Q: The target is AP-4-A phosphorylase from Lactobacillaceae: MPQADCIFCHLPQTSIVLENDLAVAFWDIHPVSQGHLLVIPRTHRRYFFDLSEEELLAINRLIQAGKTLIDQQYHPDGYNVGANVGLYGGQTVMHCHLHLIPRYRGDDPNPAGGIRKMLPNGQEFA

The starting design is an 87-residue minibinder: SRAQTEELIRELREAKGKPNEANAAQARKFRPEGSEQSDEELLRSARAGLRAIRQIRAEGIKVTPNFNFTDEEVDRTIELLEEELAQ

How does it sit on the target?

A: It uses its third helix and the following loop. Binder I56 rests against target helix residues A65, T68 and L69, while binder I61 nestles among target L18, R61 and L62. Binder V63 also meets target L18. Binder K62 and T64 form backbone hydrogen bonds with target strand residues E19 and V17. All structures and binding effects here are predictions rather than measurements, and they may be mistaken.

Q: What happens with R31K and I61Y in the binder?

A: Both lie in loops. R31 has no lasting target contact, whereas I61 fits against target L18, R61 and L62. The modelled interface deteriorates sharply, and the binder cannot be placed reliably. Tyrosine may be too bulky for the isoleucine's site, though the two mutations are not separated.

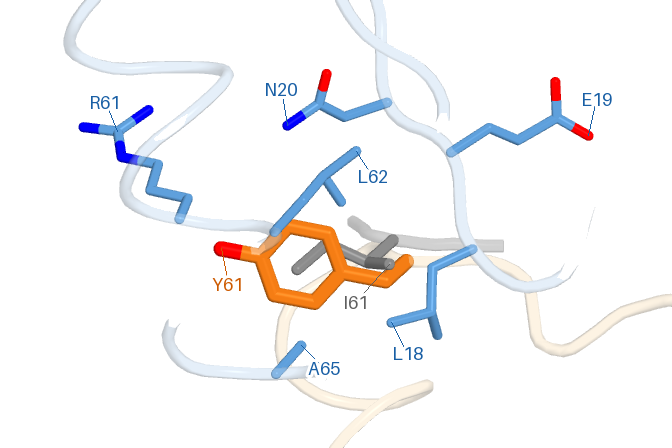
Binder I61Y is shown with the old side chain gray, the new one orange, and target residues including L18, R61 and L62 blue. Throughout, dashed lines are the polar contacts of just the one model drawn; the text follows the consensus of the predictions, so the two can differ.

Q: What about E6R with N23Q?

A: Neither E6 in helix 1 nor N23 in helix 2 touches the target consistently. The modelled interface improves, making this the incumbent, the best design so far and the base for further mutations. The pose shifts: binder Q23 lies against target W27, and binder Q26 now meets target P31 and hydrogen-bonds to the backbone of target D28 and G35. Glutamine's extra reach may help engage helix 2. Binder R6 still has no steady contact, but its contribution cannot be excluded.

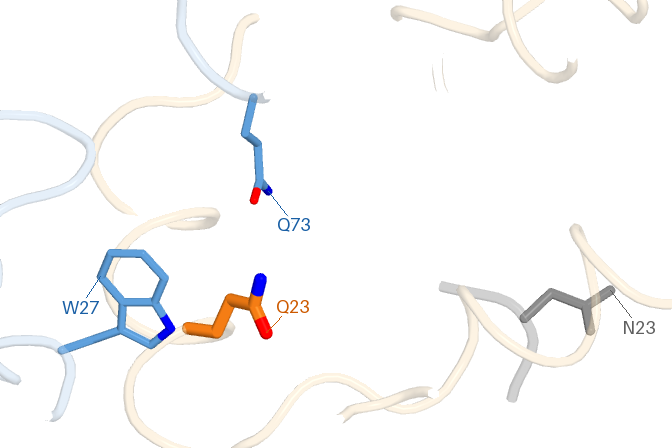
Binder N23Q appears beside target W27 and Q73, with the old binder superimposed on the new pose.

Q: How does N20S fare?

A: The binder's loop residue N20 only grazes target T14, S15, V17 and W27. With serine, the modelled interface deteriorates, so the incumbent stays. S20 has no stable contact and the pose moves, separating binder A22 and Q23 from target W27 and breaking the bond from binder Q26 to target D28. The asparagine may help position helix 2.

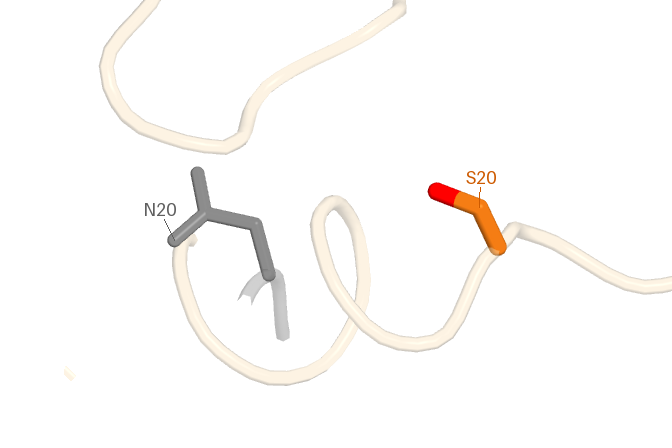
Binder N20S is shown with the old binder overlaid on the new pose and no target residue near enough to draw.

Q: And K62H?

A: Binder K62 lies against target E19, forming both a backbone hydrogen bond and a salt bridge. The modelled interface is essentially unchanged, and lysine is retained. Histidine keeps the packing and backbone bond without the salt bridge, which suggests that the charge pair matters little.

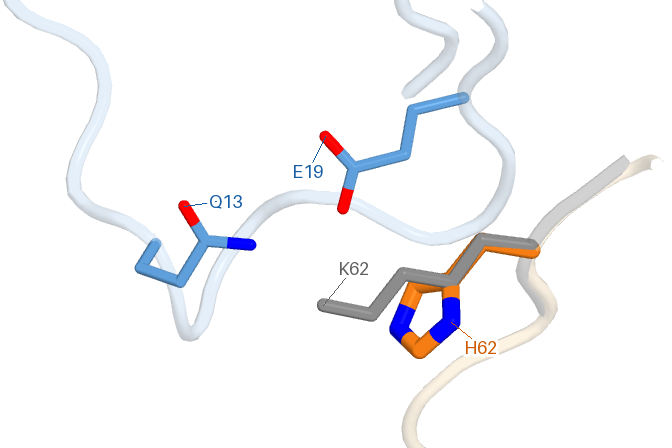
Binder K62H is shown with target Q13 and E19.

Q: What do F30N and T64R do together?

A: Binder F30, in helix 2, covers the target loop from P31 to Q34, and binder T64 pairs its backbone with target V17. The modelled interface deteriorates, and neither mutation is kept. Binder R64 preserves that bond, contacts target I16 and V17, and gains a salt bridge to target E19. However, binder N30 has no steady contact, and the shifted pose costs helix 2 its packing against target W27 and its bond to target D28. Losing the broad aromatic surface plausibly outweighs what arginine adds.

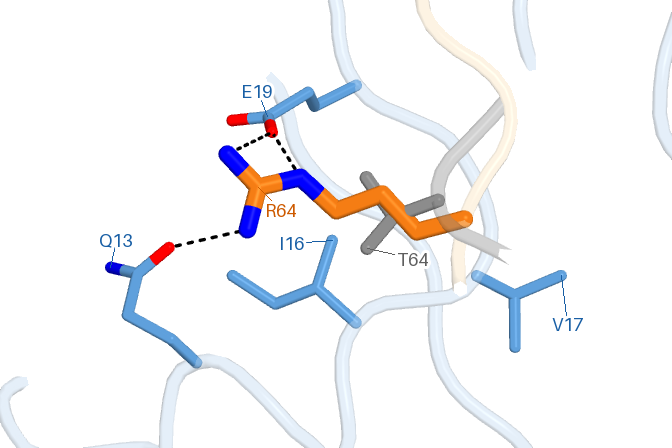
Binder T64R is shown near target Q13, I16, V17 and E19.

Q: What follows from E21K and K62G?

A: Binder E21, in helix 2, leans on target I29, while K62 has its packing and bonds with target E19. This pair makes the modelled interface deteriorate and is dropped. The binder adopts a different pose, with K21 making no regular contact and G62 just brushing target E19 and N20. Glycine may loosen the loop that pairs with the strand, although the charge reversal could also be responsible.

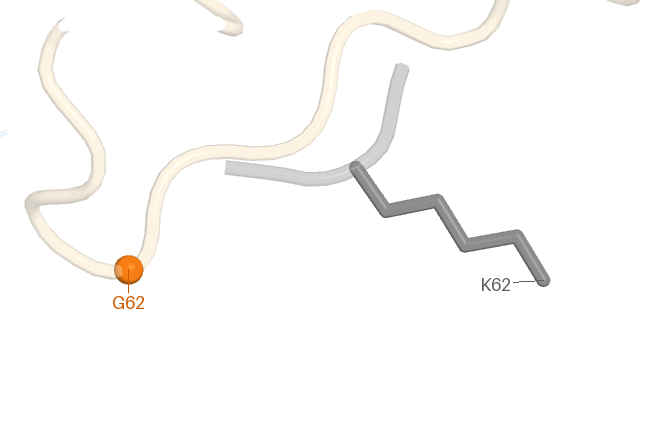
Binder K62G is shown with the old binder placed over the new pose and no target residue within drawing range.

Q: How about Q23M with I56Y?

A: Binder Q23 rests on target W27, and binder I56 on target A65, T68 and L69. The modelled interface deteriorates severely, leaving the incumbent in place. No dependable pose emerges. Tyrosine could crowd the target helix, or methionine could lack a useful polar group; this design cannot distinguish the two.

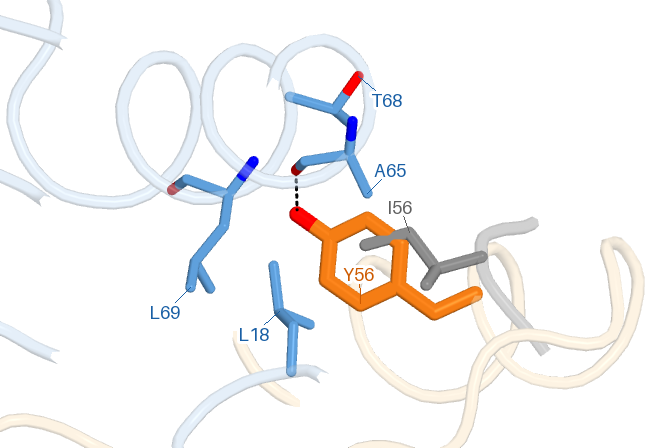
Binder I56Y is shown among target L18, A65, T68 and L69.

Q: What if A48N, I61W and K62T are combined?

A: Binder A48, in helix 3, touches target Q72. I61 occupies the site beside target L18, and K62 pairs with target E19. There is a large deterioration in the modelled interface, and all three are discarded. The binder's placement becomes uncertain. Tryptophan's bulk is a reasonable suspect, but either companion could contribute.

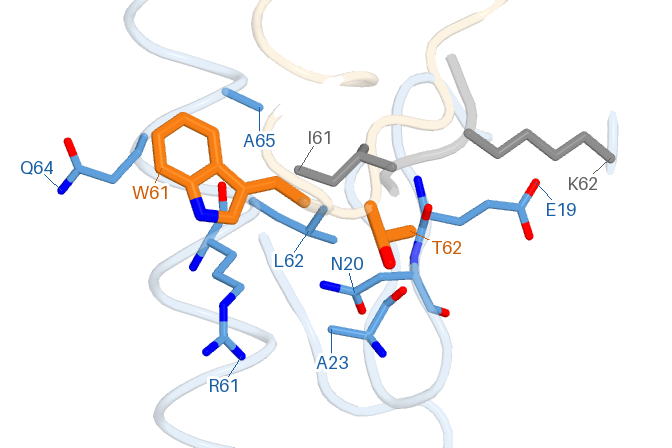
Binder I61W and K62T are overlaid on the earlier pose, near target residues including E19, R61 and L62.

Q: What does I56Y do alone?

A: The isoleucine sits against target A65, T68 and L69. Replacing it is enough to make the modelled interface deteriorate greatly, so I56 stays. With no trustworthy pose the reason is an inference, but closely packed helices probably leave too little room for a long, rigid ring.

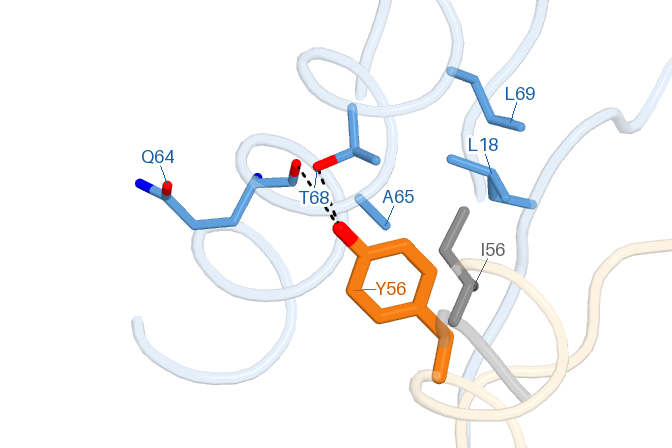
Binder I56Y is shown with target L18, Q64, A65, T68 and L69.

Q: And I61S alone?

A: Binder I61 contacts target L18, R61 and L62. The modelled interface deteriorates drastically, and serine is rejected. The prediction no longer settles on a pose. A small polar side chain probably cannot fill the greasy site formed by the target's leucines and the stem of its arginine.

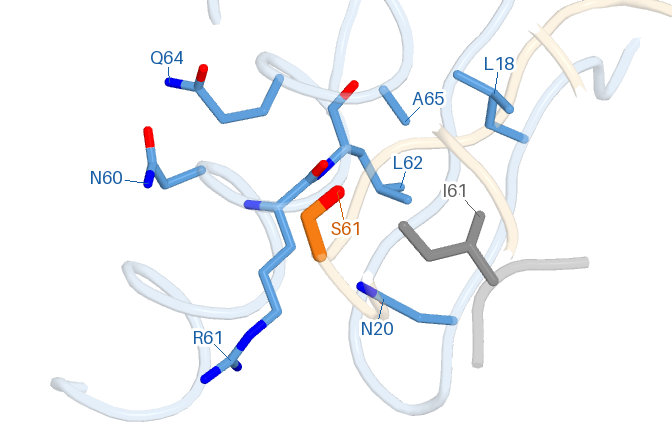
Binder I61S is superimposed on the earlier pose, with target residues including L18, R61 and L62.

Q: What comes of F30I, I56H and I61M?

A: Binder F30 covers the target loop around P31, I56 meets the target helix around T68, and I61 sits by target L18. The modelled interface deteriorates steeply, so the incumbent stands. There is no reliable pose to inspect. Reshaping several hydrophobic contacts at once likely spoils the fit, with no single mutation identifiable as the cause.

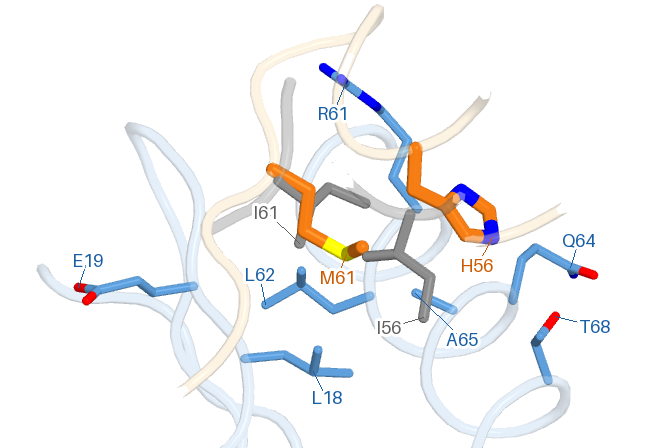
Binder I61M and I56H are shown with target residues including L18, L62, A65 and T68.

Q: What is the effect of K29E?

A: Binder K29, in helix 2, hydrogen-bonds to the backbone of target P31. The modelled interface holds about level, and the mutation is not adopted. Glutamate only skims target P31, so that bond seems dispensable.

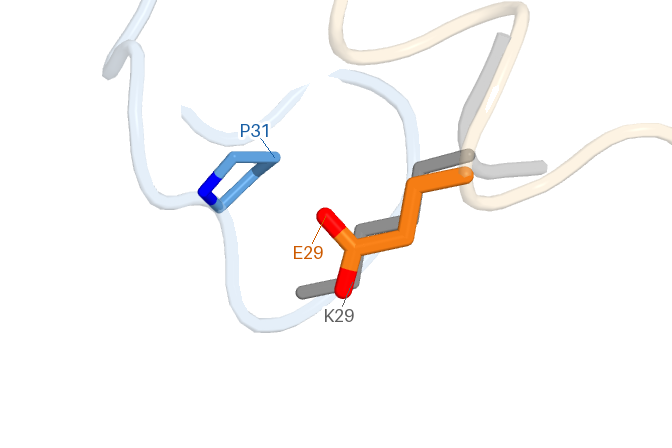
Binder K29E is shown beside target P31.

Q: And of Q55R?

A: Binder Q55, in helix 3, makes glancing contact with target T68. Little changes in the modelled interface, and glutamine stays. Arginine touches the same residue just as lightly, consistent with a peripheral position.

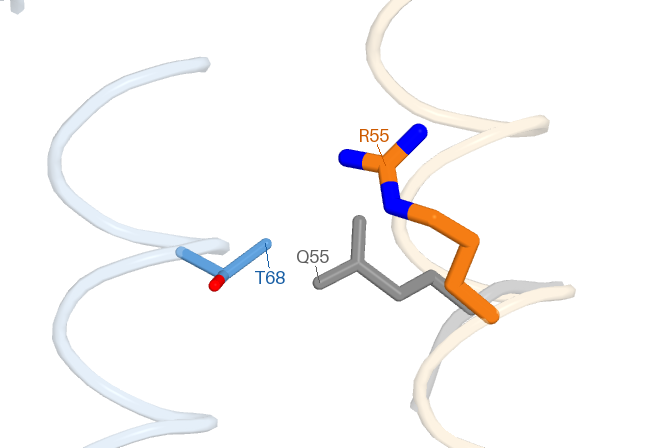
Binder Q55R is shown next to target T68.

Q: How do A48I, Q55H and I61L fare?

A: Binder A48 meets target Q72, Q55 brushes target T68, and I61 fits against target L18, R61 and L62. The modelled interface deteriorates markedly, and none is carried forward. The binder has no convincing placement. Leucine's different branching may fit poorly, or isoleucine may overfill the alanine's space. Size at binder position 61 cannot be the whole explanation, since leucine and isoleucine are isomers.

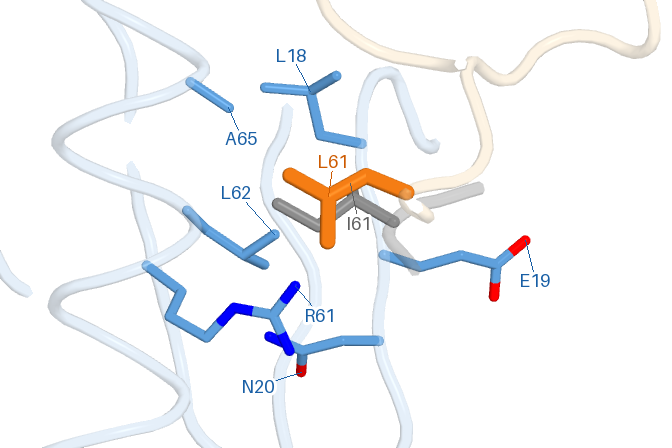
Binder I61L is shown among target residues including L18, R61, L62 and A65.

Q: What about P19M?

A: Binder P19 is a loop residue with no sustained target contact. The modelled interface improves greatly, and this design becomes the incumbent. M19 has no steady contact either, so its own contacts do not explain the gain. Elsewhere, binder N20 settles against target W27 and binder Q23 hydrogen-bonds to target Q73 and Y74, while binder I56 loses touch with target L69. Removing proline's backbone constraint may let helix 2 seat better.

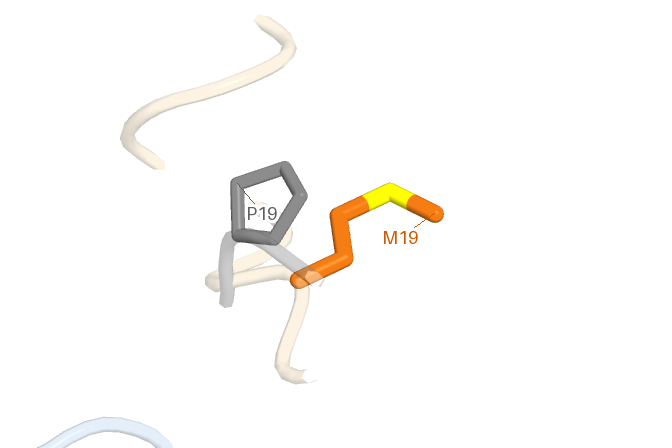
Binder P19M is shown with no target residue close enough to draw.

Q: What happens with K18N, K62R and N66T?

A: All three are in binder loops. K18 lacks a steady contact, K62 pairs with target E19, and N66 hydrogen-bonds to target Q73 through both backbone and side chain. The modelled interface improves, and the mutations are kept. Binder T66 retains the backbone bond and adds packing against target L69. Binder R62 keeps the backbone bond and packing with target E19, but loses the salt bridge and lies near the like charge of target R42. N18 gains no regular contact.

Binder I56 also regains target L69, and binder N68 bonds to the backbone of target Q73, while binder N20 leaves target W27. Threonine's methyl group may suit the leucine surface, but the credit belongs to the set.

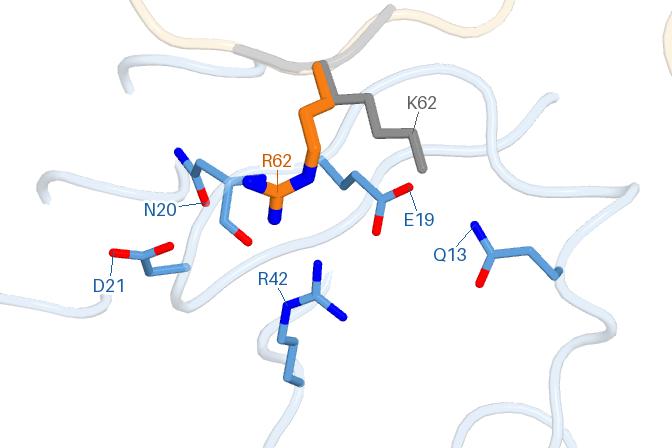
Binder K62R is shown with target residues including E19 and R42.

Q: Which design is best overall?

A: The one carrying E6R, K18N, P19M, N23Q, K62R and N66T: SRAQTRELIRELREAKGNMNEAQAAQARKFRPEGSEQSDEELLRSARAGLRAIRQIRAEGIRVTPTFNFTDEEVDRTIELLEEELAQ

Its modelled interface is greatly improved over the start and is predicted with confidence.

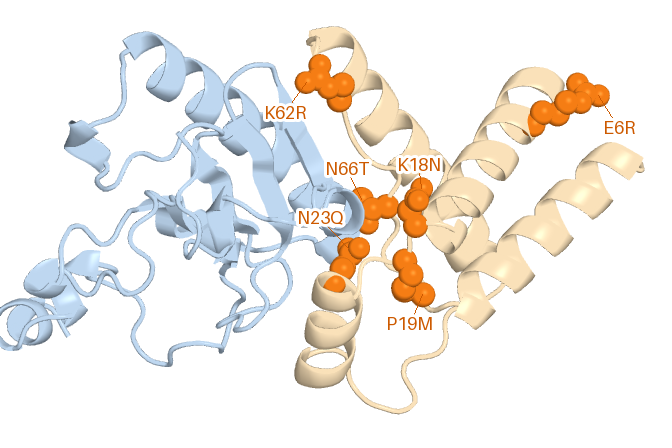
The whole final complex is shown with the target pale blue, the binder pale orange, and side chains that differ from the start as orange spheres.

Q: What does this target want from a binder?

A: The predictions favor isoleucine at binder positions 56 and 61, against target L18 and the neighbouring helix. Beside them, binder positions 62 and 64 pair with the target strand through their backbones. Lysine, histidine and arginine all preserve that pairing at 62, where a salt bridge appears optional.

In helix 2, they favor glutamine at 23, reaching target W27, Q73 and Y74, glutamine at 26 for bonding to the target's loop backbone, and phenylalanine at 30 over target P31 to Q34. Small alanines at binder 48 and 52 meet target Q72, while binder T66 and N68 add packing and hydrogen bonds around target Q73. Methionine is preferred to proline at binder 19, apparently indirectly.

On the binder, the predictions argue against tyrosine at 56 and serine at 20 or 61. Other replacements at 61, replacements of F30 and glycine at 62 also look risky, though that evidence comes only from combined mutations.